Target: the pentacotripeptide-repeat region of a PRORP domain-containing protein from Mesangiospermae.

Target sequence: MKVCVKLRRYVAVESLFSWFRESGGSPTVVMYTTVIHNRCRDGRHREALALAWEMEQNTSCLLDLPAYRVLVKLCVALHDPERGLRYLARMKEAGFVPTSDMYGELSEATQQRGGWPSAGS

Starting minibinder: MSKEEKRKIKKEFLKAIYKILERLYEIWWEAEEEKAVIYHFLIEEESEEEEKEKEEKKKEKIEKKEEALFAIAETLLELVKKFENQ

Co-folded model of the target and the binder:
């Protein structure tokens, strides 16, 4: 059964990440991004957000284009377009160009909430 | 064996495993990015049948690569569990 095999593989990847951190390793942006992406795919959006917070507090991690893309997708899934717009602003300040898909996803999430996101949050 | 020698061996083991893990996640992410590009292409309905067949073959190669990456991840997990039981 492909579903059972994928679930077991997914657990192994998550367990290796946890072991790496607990043994004293400092995860790279790629490691964080990979696990955040997997948690989003699994529907564990709150756990993905917690890991995103950890990545942002890691001063050795310089966010790249894939990291920002995953973070924006996470914000859409959490129904938090205001946070997603803040990530877009940050990626532009860092010199990256947001894709039309990123703008489209956030625009639709904003409309579902009935208007312009709060600027003072 | 002295306590210092055991610490050195554990340190070298961790160093080696960390390098392997960092590279594993890089390769895994590269496969995810390649797959995303292929899925985007395959969703476009204007592509020719021959071009779609080429992209399906690329998709199959990436899926086989992912299977190998997951098998390596499972093997590494067993290895680190044995190390922790030392």
């Amino acid at each position: 059964m492909k579903v059972c095999v994928k679930l077991r593989r997914y657990v192994a990847v998550e367990s290796l990440f946890s072991w790496f951190r607990e043994s004293g390793g400092s995860p790279t942006v790629v490691m964080y991004t990979t696990v955040i992406h997997n948690r989003c795919r699994d529907g564990r959006h709150r756990e993905a957000l917690a890991l995103a917070w950890e990545m942002e507090q890691n001063t050795s991690c310089l966010l790249d284009l894939p990291a920002y893309r995953v973070l924006v997708k996470l914000c859409v899934a959490l129904h938090d377009p205001e946070r997603g717009l803040r990530y877009l602003a940050r990626m532009k300040e860092a010199g990256f160009v947001p894709t039309s898909d990123m703008y489209g996803e956030l625009s639709e999430a904003t409309q579902q909430r009935g208007g312009w996101p709060s600027a003072g949050s | 064996m002295s306590k210092e020698e055991k610490r050195k061996i554990k340190k070298e083991f961790l160093k080696a495993i960390y390098k392997i893990l960092e590279r594993l996640y890089e390769i895994w992410w590269e496969a995810e990015e390649e797959k995303a590009v292929i899925y985007h292409f395959l969703i476009e309905e204007e592509s020719e049948e021959e071009e779609k067949e080429k992209e399906e073959k690329k998709k199959e190669k990436i899926e086989k690569k992912e299977e190998a990456l997951f098998a390596i991840a499972e093997t590494l997990l067993e290895l680190v569990k044995k190390f922790e039981n030392q």

All structures and binding outcomes described here were predicted by computation, and none was measured.

## Mutant 1: position 25

The change was Y to F at position 25, in the binder's first helix. Y25 had touched target V13, M31 and T34 and hydrogen-bonded to the backbone of V13 and F17. Per the model, this probably enhanced recognition of the target, and the mutant became the current lead. F25 touched all four residues, while binder W28 and F70 gained target Y10. This largely nonpolar pocket probably favored a ring with no hydroxyl to bury.

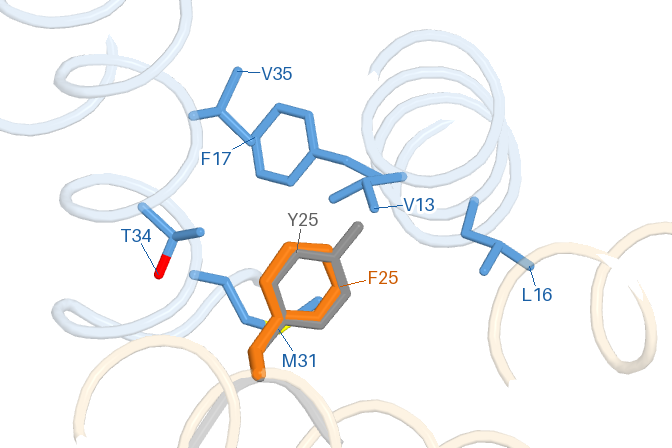
Y to F at position 25 beside target V13, F17, M31 and T34, with the old side chain gray, the new one orange and target residues blue. These views use one predicted model apiece and draw its polar contacts as dashes; only those that persist from model to model count as bonds in the text.

## Mutant 2: position 73

The change was A to Q at position 73, in the second helix, where alanine had only grazed target A12, V13 and L16. Once it was made, the binder was predicted to grip far more loosely than the current lead. No reliable bound arrangement emerged. Glutamine was probably too large for the gap.

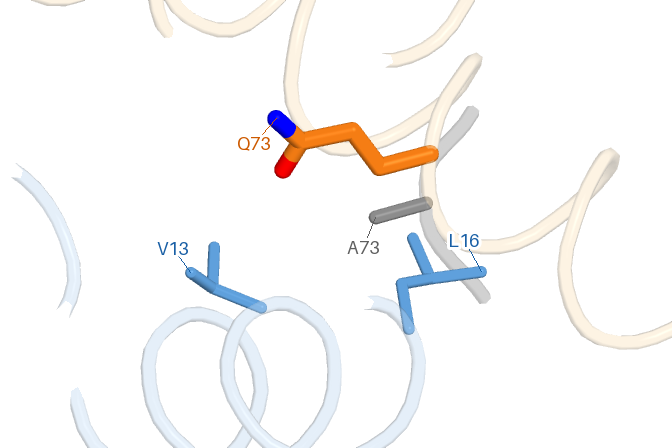
A to Q at position 73, near target V13 and L16.

## Mutant 3: positions 24, 67, 77 and 84

Tried L to V at position 24, E to A at 67, L to K at 77 and E to P at 84. Binder L24 had no lasting contact, E67 salt-bridged target R9, L77 touched target A12, S15 and L16, and E84 hydrogen-bonded to target W19. Binding dropped sharply, per the model. A67 and P84 lost contact, while K77 kept leucine's neighbors. Lost polar bonds, a charge beside target L16 and a helix-disrupting proline could each have contributed.

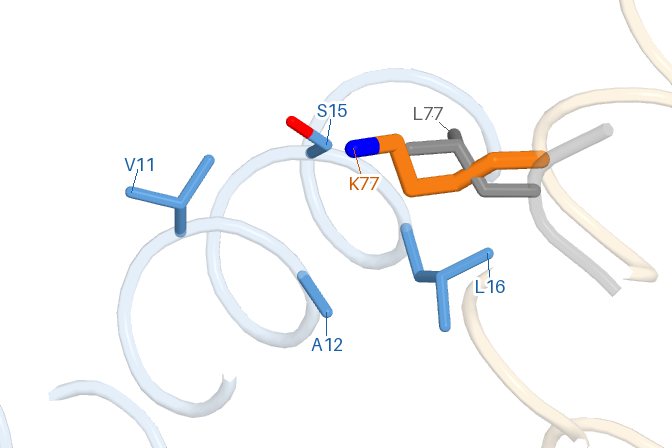
L to K at position 77, near target A12, S15 and L16.

## Mutant 4: position 80

The binder was changed from V to Y at position 80, where its second helix rested against target W19. What followed for predicted binding was impairment. Y80 still met W19, but binder W28 lost target Y10. The larger ring may have shifted how the binder sat.

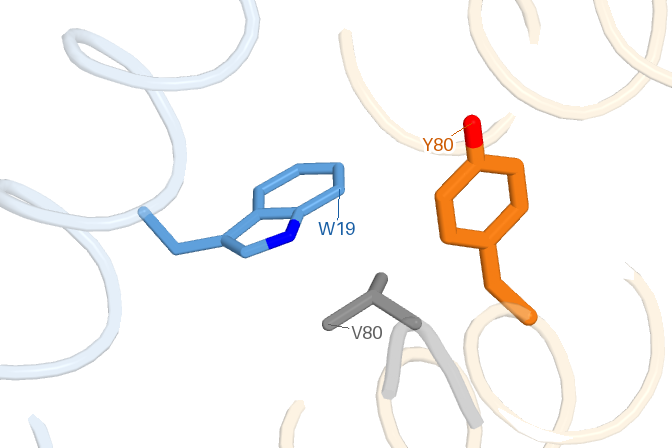
V to Y at position 80 beside target W19, with the old binder laid onto the new pose.

## Mutant 5: position 17

The change was I to W at position 17, a first-helix contact with target W19. Per the model, it probably impaired recognition. Binder W17 also touched only W19, so the added bulk found no new partner. The contacts did not otherwise explain the decline.

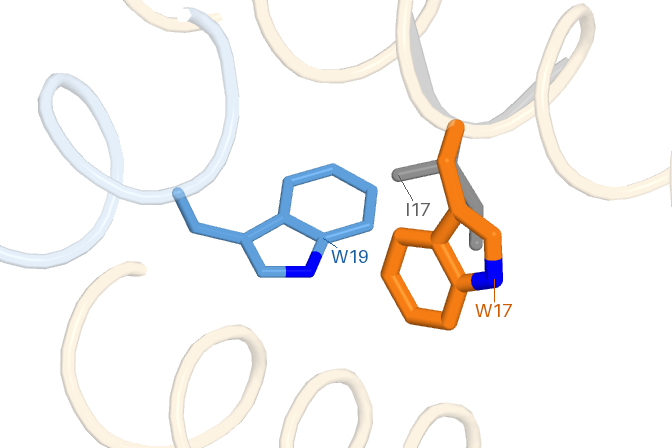
I to W at position 17, beside target W19.

## Mutant 6: positions 18, 28, 73 and 76

The changes were Y to W at position 18, W to R at 28, A to R at 73 and L to F at 76. Binder Y18 had lain against target W19, F20, G24 and G25, hydrogen-bonding to the S23 side chain and the S23 and G25 backbone. Binder W28 touched target Y10, V13 and T34, while A73 and L76 sat by target L16. With these changes, the predicted grip was far looser than the current lead's. The binder could not be placed reliably. Crowding at 73 was plausible, though the other changes could not be excluded.

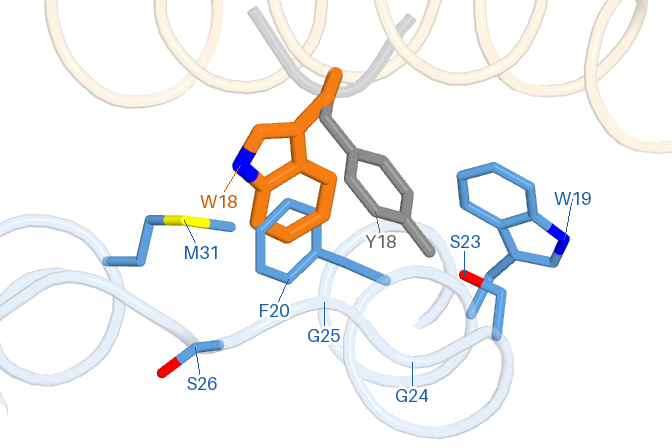
Y to W at position 18 near target W19, F20 and S23, with the mutant laid onto the earlier design's pose.

## Mutant 7: positions 14, 18, 21 and 70

Tried L to Y at position 14, Y to L at 18, L to F at 21 and F to W at 70. Binder L14, Y18 and L21 had surrounded target W19, with L21 also reaching target L16 and F20. Binder F70 touched target R9 and Y10. Modelled binding fell steeply. L18 kept only target F20, and F21 traded W19 and F20 for M31. Y14 added target S23, and W70 traded Y10 for V13. Losing the hydrogen bonds at 18 and some cover over W19 probably contributed.

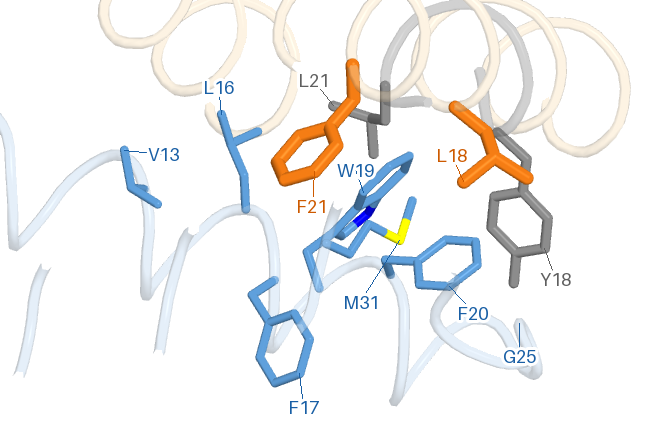
Y to L at position 18 and L to F at 21, near target L16, W19, F20 and M31.

## Mutant 8: position 18

The binder was changed from Y to K at position 18, replacing the ring bonded to target S23 and G25. The predicted consequence was impaired binding. K18 touched target W19, F20 and S23 but hydrogen-bonded only to the S23 backbone. Losing the bond to that serine's side chain may have mattered.

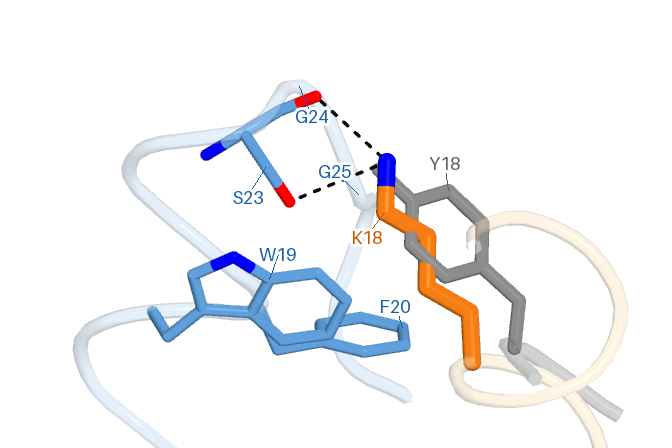
Y to K at position 18, near target W19, F20, S23 and G25.

## Mutant 9: position 73

The change was A to I at position 73, where alanine had skimmed target A12, V13 and L16. Per the model, recognition was probably severely impaired. No dependable complex was obtained. Since nonpolar isoleucine fared like polar glutamine, size was the likelier problem.

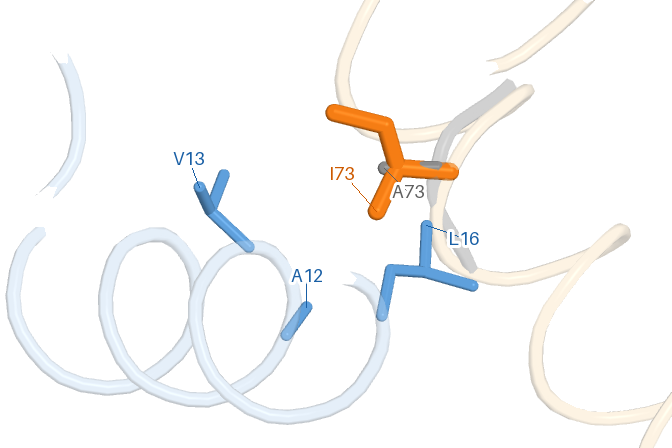
A to I at position 73, near target A12, V13 and L16.

## Mutant 10: position 18

The change was Y to H at position 18, where tyrosine had reached from target W19 to the loop at G25. Once it was made, the binder was expected to grip about as tightly as the current lead, which was retained. H18 lost the loop contacts but touched target W19, F20 and S23. Unlike lysine, it kept the bond to the S23 side chain, which perhaps sufficed.

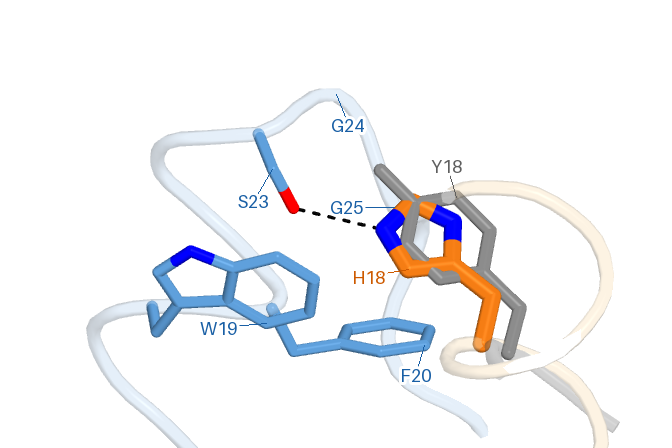
Y to H at position 18, near target W19, F20, S23 and G25.

## Mutant 11: positions 18, 25, 74 and 84

Tried Y to S at position 18, F to V at 25, E to Q at 74 and E to L at 84. In that order, the old residues had bonded to target S23 and G25, filled the pocket by F17, salt-bridged R9 and bonded to W19. Binding dropped greatly, per the model. All those polar bonds disappeared, and V25 gained target V30 but lost V13 and F17. The shorter side chains at 18 and 25 probably left gaps.

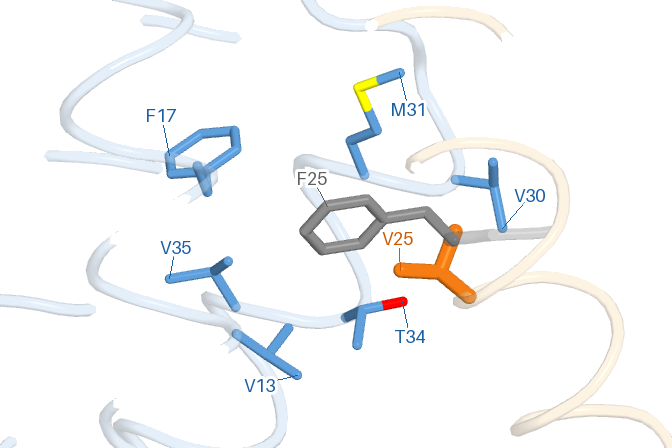
F to V at position 25, near target V13, F17, V30, M31 and T34.

## Mutant 12: positions 14, 18, 67 and 69

The binder was changed from L to R at position 14, Y to R at 18, E to D at 67 and L to I at 69. L14 had touched target W19, Y18 had bonded to target S23 and G25, E67 had paired with target R9, and L69 had no stable partner. What followed for predicted binding was enhancement, and this mutant became the current lead.

Both arginines lay against target W19, R18 bonded to the side chain and backbone of target S23, and D67 kept the salt bridge. I69 made no lasting contact. Binder F25 gained target V35, and W28 gained target N38. Arginine's long stem and polar tip plausibly suited this edge of the site, but no single change could be credited.

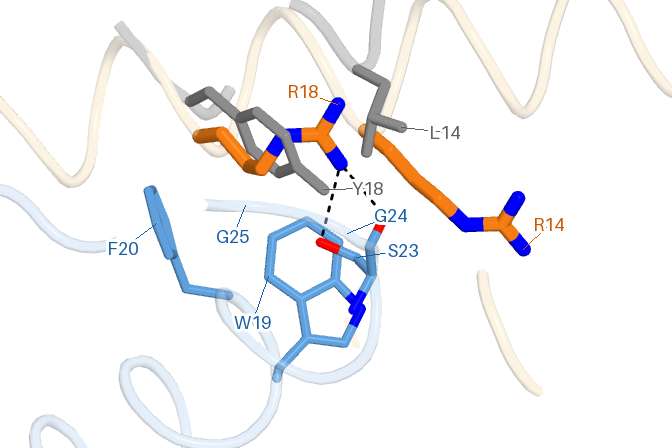
Y to R at position 18 and L to R at 14, near target W19, F20 and S23.

## Mutant 13: positions 22, 25, 26 and 77

The changes were E to D at position 22, F to Y at 25, E to F at 26 and L to F at 77. The old residues had respectively touched target F20 and T28, filled the F17 pocket, brushed V30, and covered A12, S15 and L16. Per the model, recognition probably suffered greatly. D22 bonded to target T28 but lost F20, Y25 lost target F17 and V35, and F77 lost target A12. These losses apparently outweighed F26 settling against target V30.

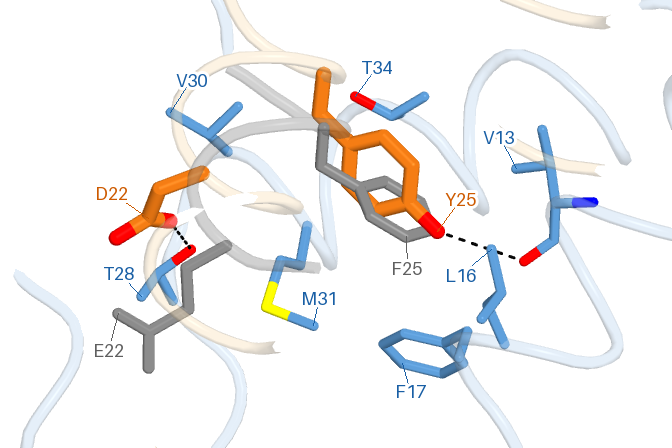
F to Y at position 25 and E to D at 22, near target V13, F17, T28 and M31.

## Mutant 14: positions 18, 67, 70 and 84

The changes were R to P at position 18, D to Q at 67, F to N at 70 and E to M at 84. Binder R18, D67 and E84 had made polar bonds to target S23, R9 and W19, respectively, and F70 had covered target R9, Y10 and V13. Afterwards, the predicted grip was much looser than the current lead's. Those bonds were gone, and N70 touched only Y10. Proline may also have distorted the first helix.

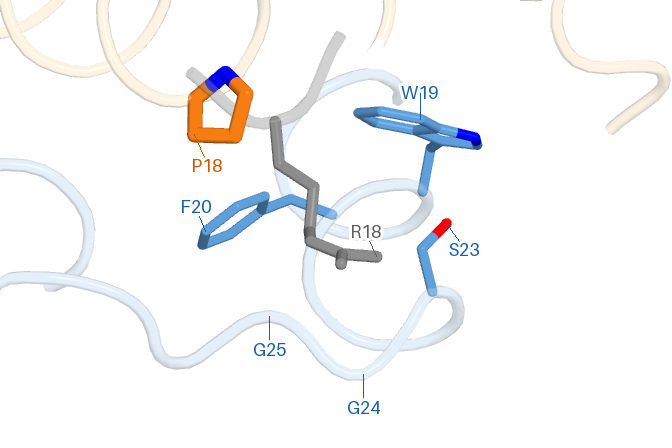
R to P at position 18, near target W19, F20 and S23.

## Mutant 15: positions 21, 25, 26 and 77

Tried L to Q at position 21, F to R at 25, E to K at 26 and L to M at 77. Both leucines had touched target L16, F25 had occupied the target's F17 pocket, and E26 had grazed target V30. Binding plunged, per the model. No trustworthy bound structure resulted. Polar and charged groups at the nonpolar positions 21 and 25 were a likely cause, though not an isolated one.

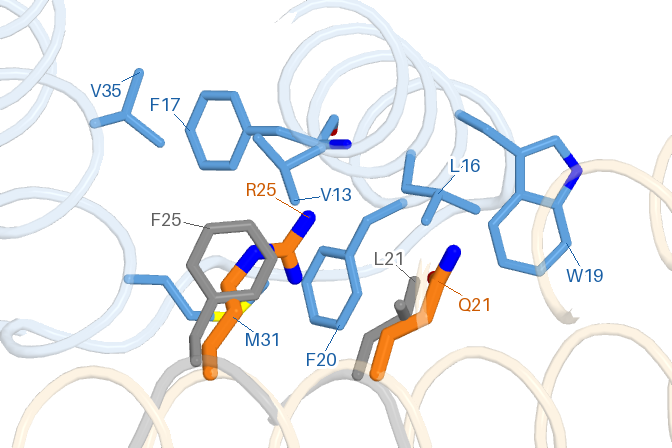
F to R at position 25 and L to Q at 21 near target L16, F17, F20 and M31, with the mutant laid onto the earlier design's pose.

## Mutant 16: positions 17, 22, 73 and 80

The binder was changed from I to L at position 17, E to I at 22, A to V at 73 and V to F at 80. I17 and V80 had touched target W19, E22 had met target F20 and T28, and A73 had lightly brushed the target helix around L16. A large impairment of predicted binding followed. Positions 17, 22 and 80 kept their partners, and V73 pressed against L16. Binder F25 lost target V35, however, and W28 lost target Y10 and V13. Added bulk at 73 and 80 may have displaced the binder.

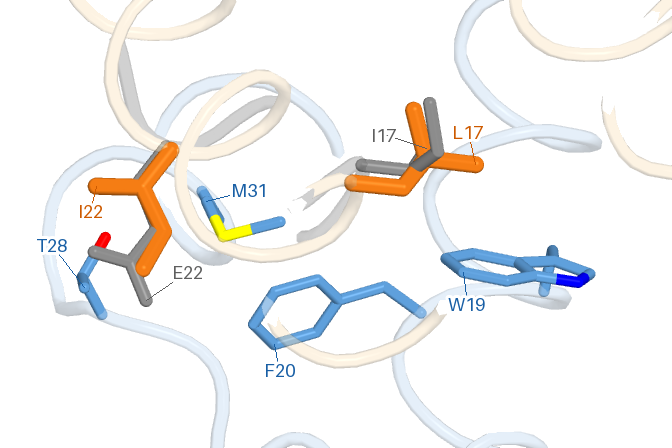
E to I at position 22 and I to L at 17, near target W19, F20 and T28.

## What the predictions favored

Mutant 12 was the best design overall and was predicted to bind better than the start. It carried F25 from mutant 1, together with R14, R18, D67 and I69.

Final sequence: MSKEEKRKIKKEFRKAIRKILERLFEIWWEAEEEKAVIYHFLIEEESEEEEKEKEEKKKEKIEKKEDAIFAIAETLLELVKKFENQ

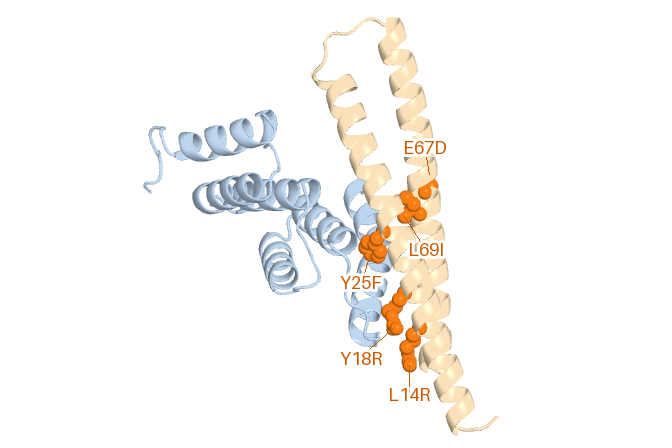
The final complex, with the target pale blue, the binder pale orange and side chains that differ from the start as orange spheres.

The predictions favored a nonpolar center: phenylalanine at binder position 25 in the pocket of target V13, F17, M31, T34 and V35, and leucines at 21, 76 and 77 around target L16. Binder W28 and F70 extended this surface over target Y10 and V13, while the untested W29 covered target V30, T34 and H37. Position 73 did best as alanine. Beside target W19, binder I17 and V80 outperformed the larger aromatics tried.

At the rim, position 18 did best with a side chain that both touched target W19 and F20 and hydrogen-bonded to the S23 side chain, as tyrosine, histidine and arginine did. The best design also held acidic residues at 32, 67 and 84, facing target R41, R9 and W19, though none was tested alone.

The predictions argued most directly against extra bulk at 73, large rings at 17 or 80, and lysine at 18. Less certainly, because the changes came in groups, they disfavored helical prolines, short side chains at 18 or 25, and charges in the nonpolar center.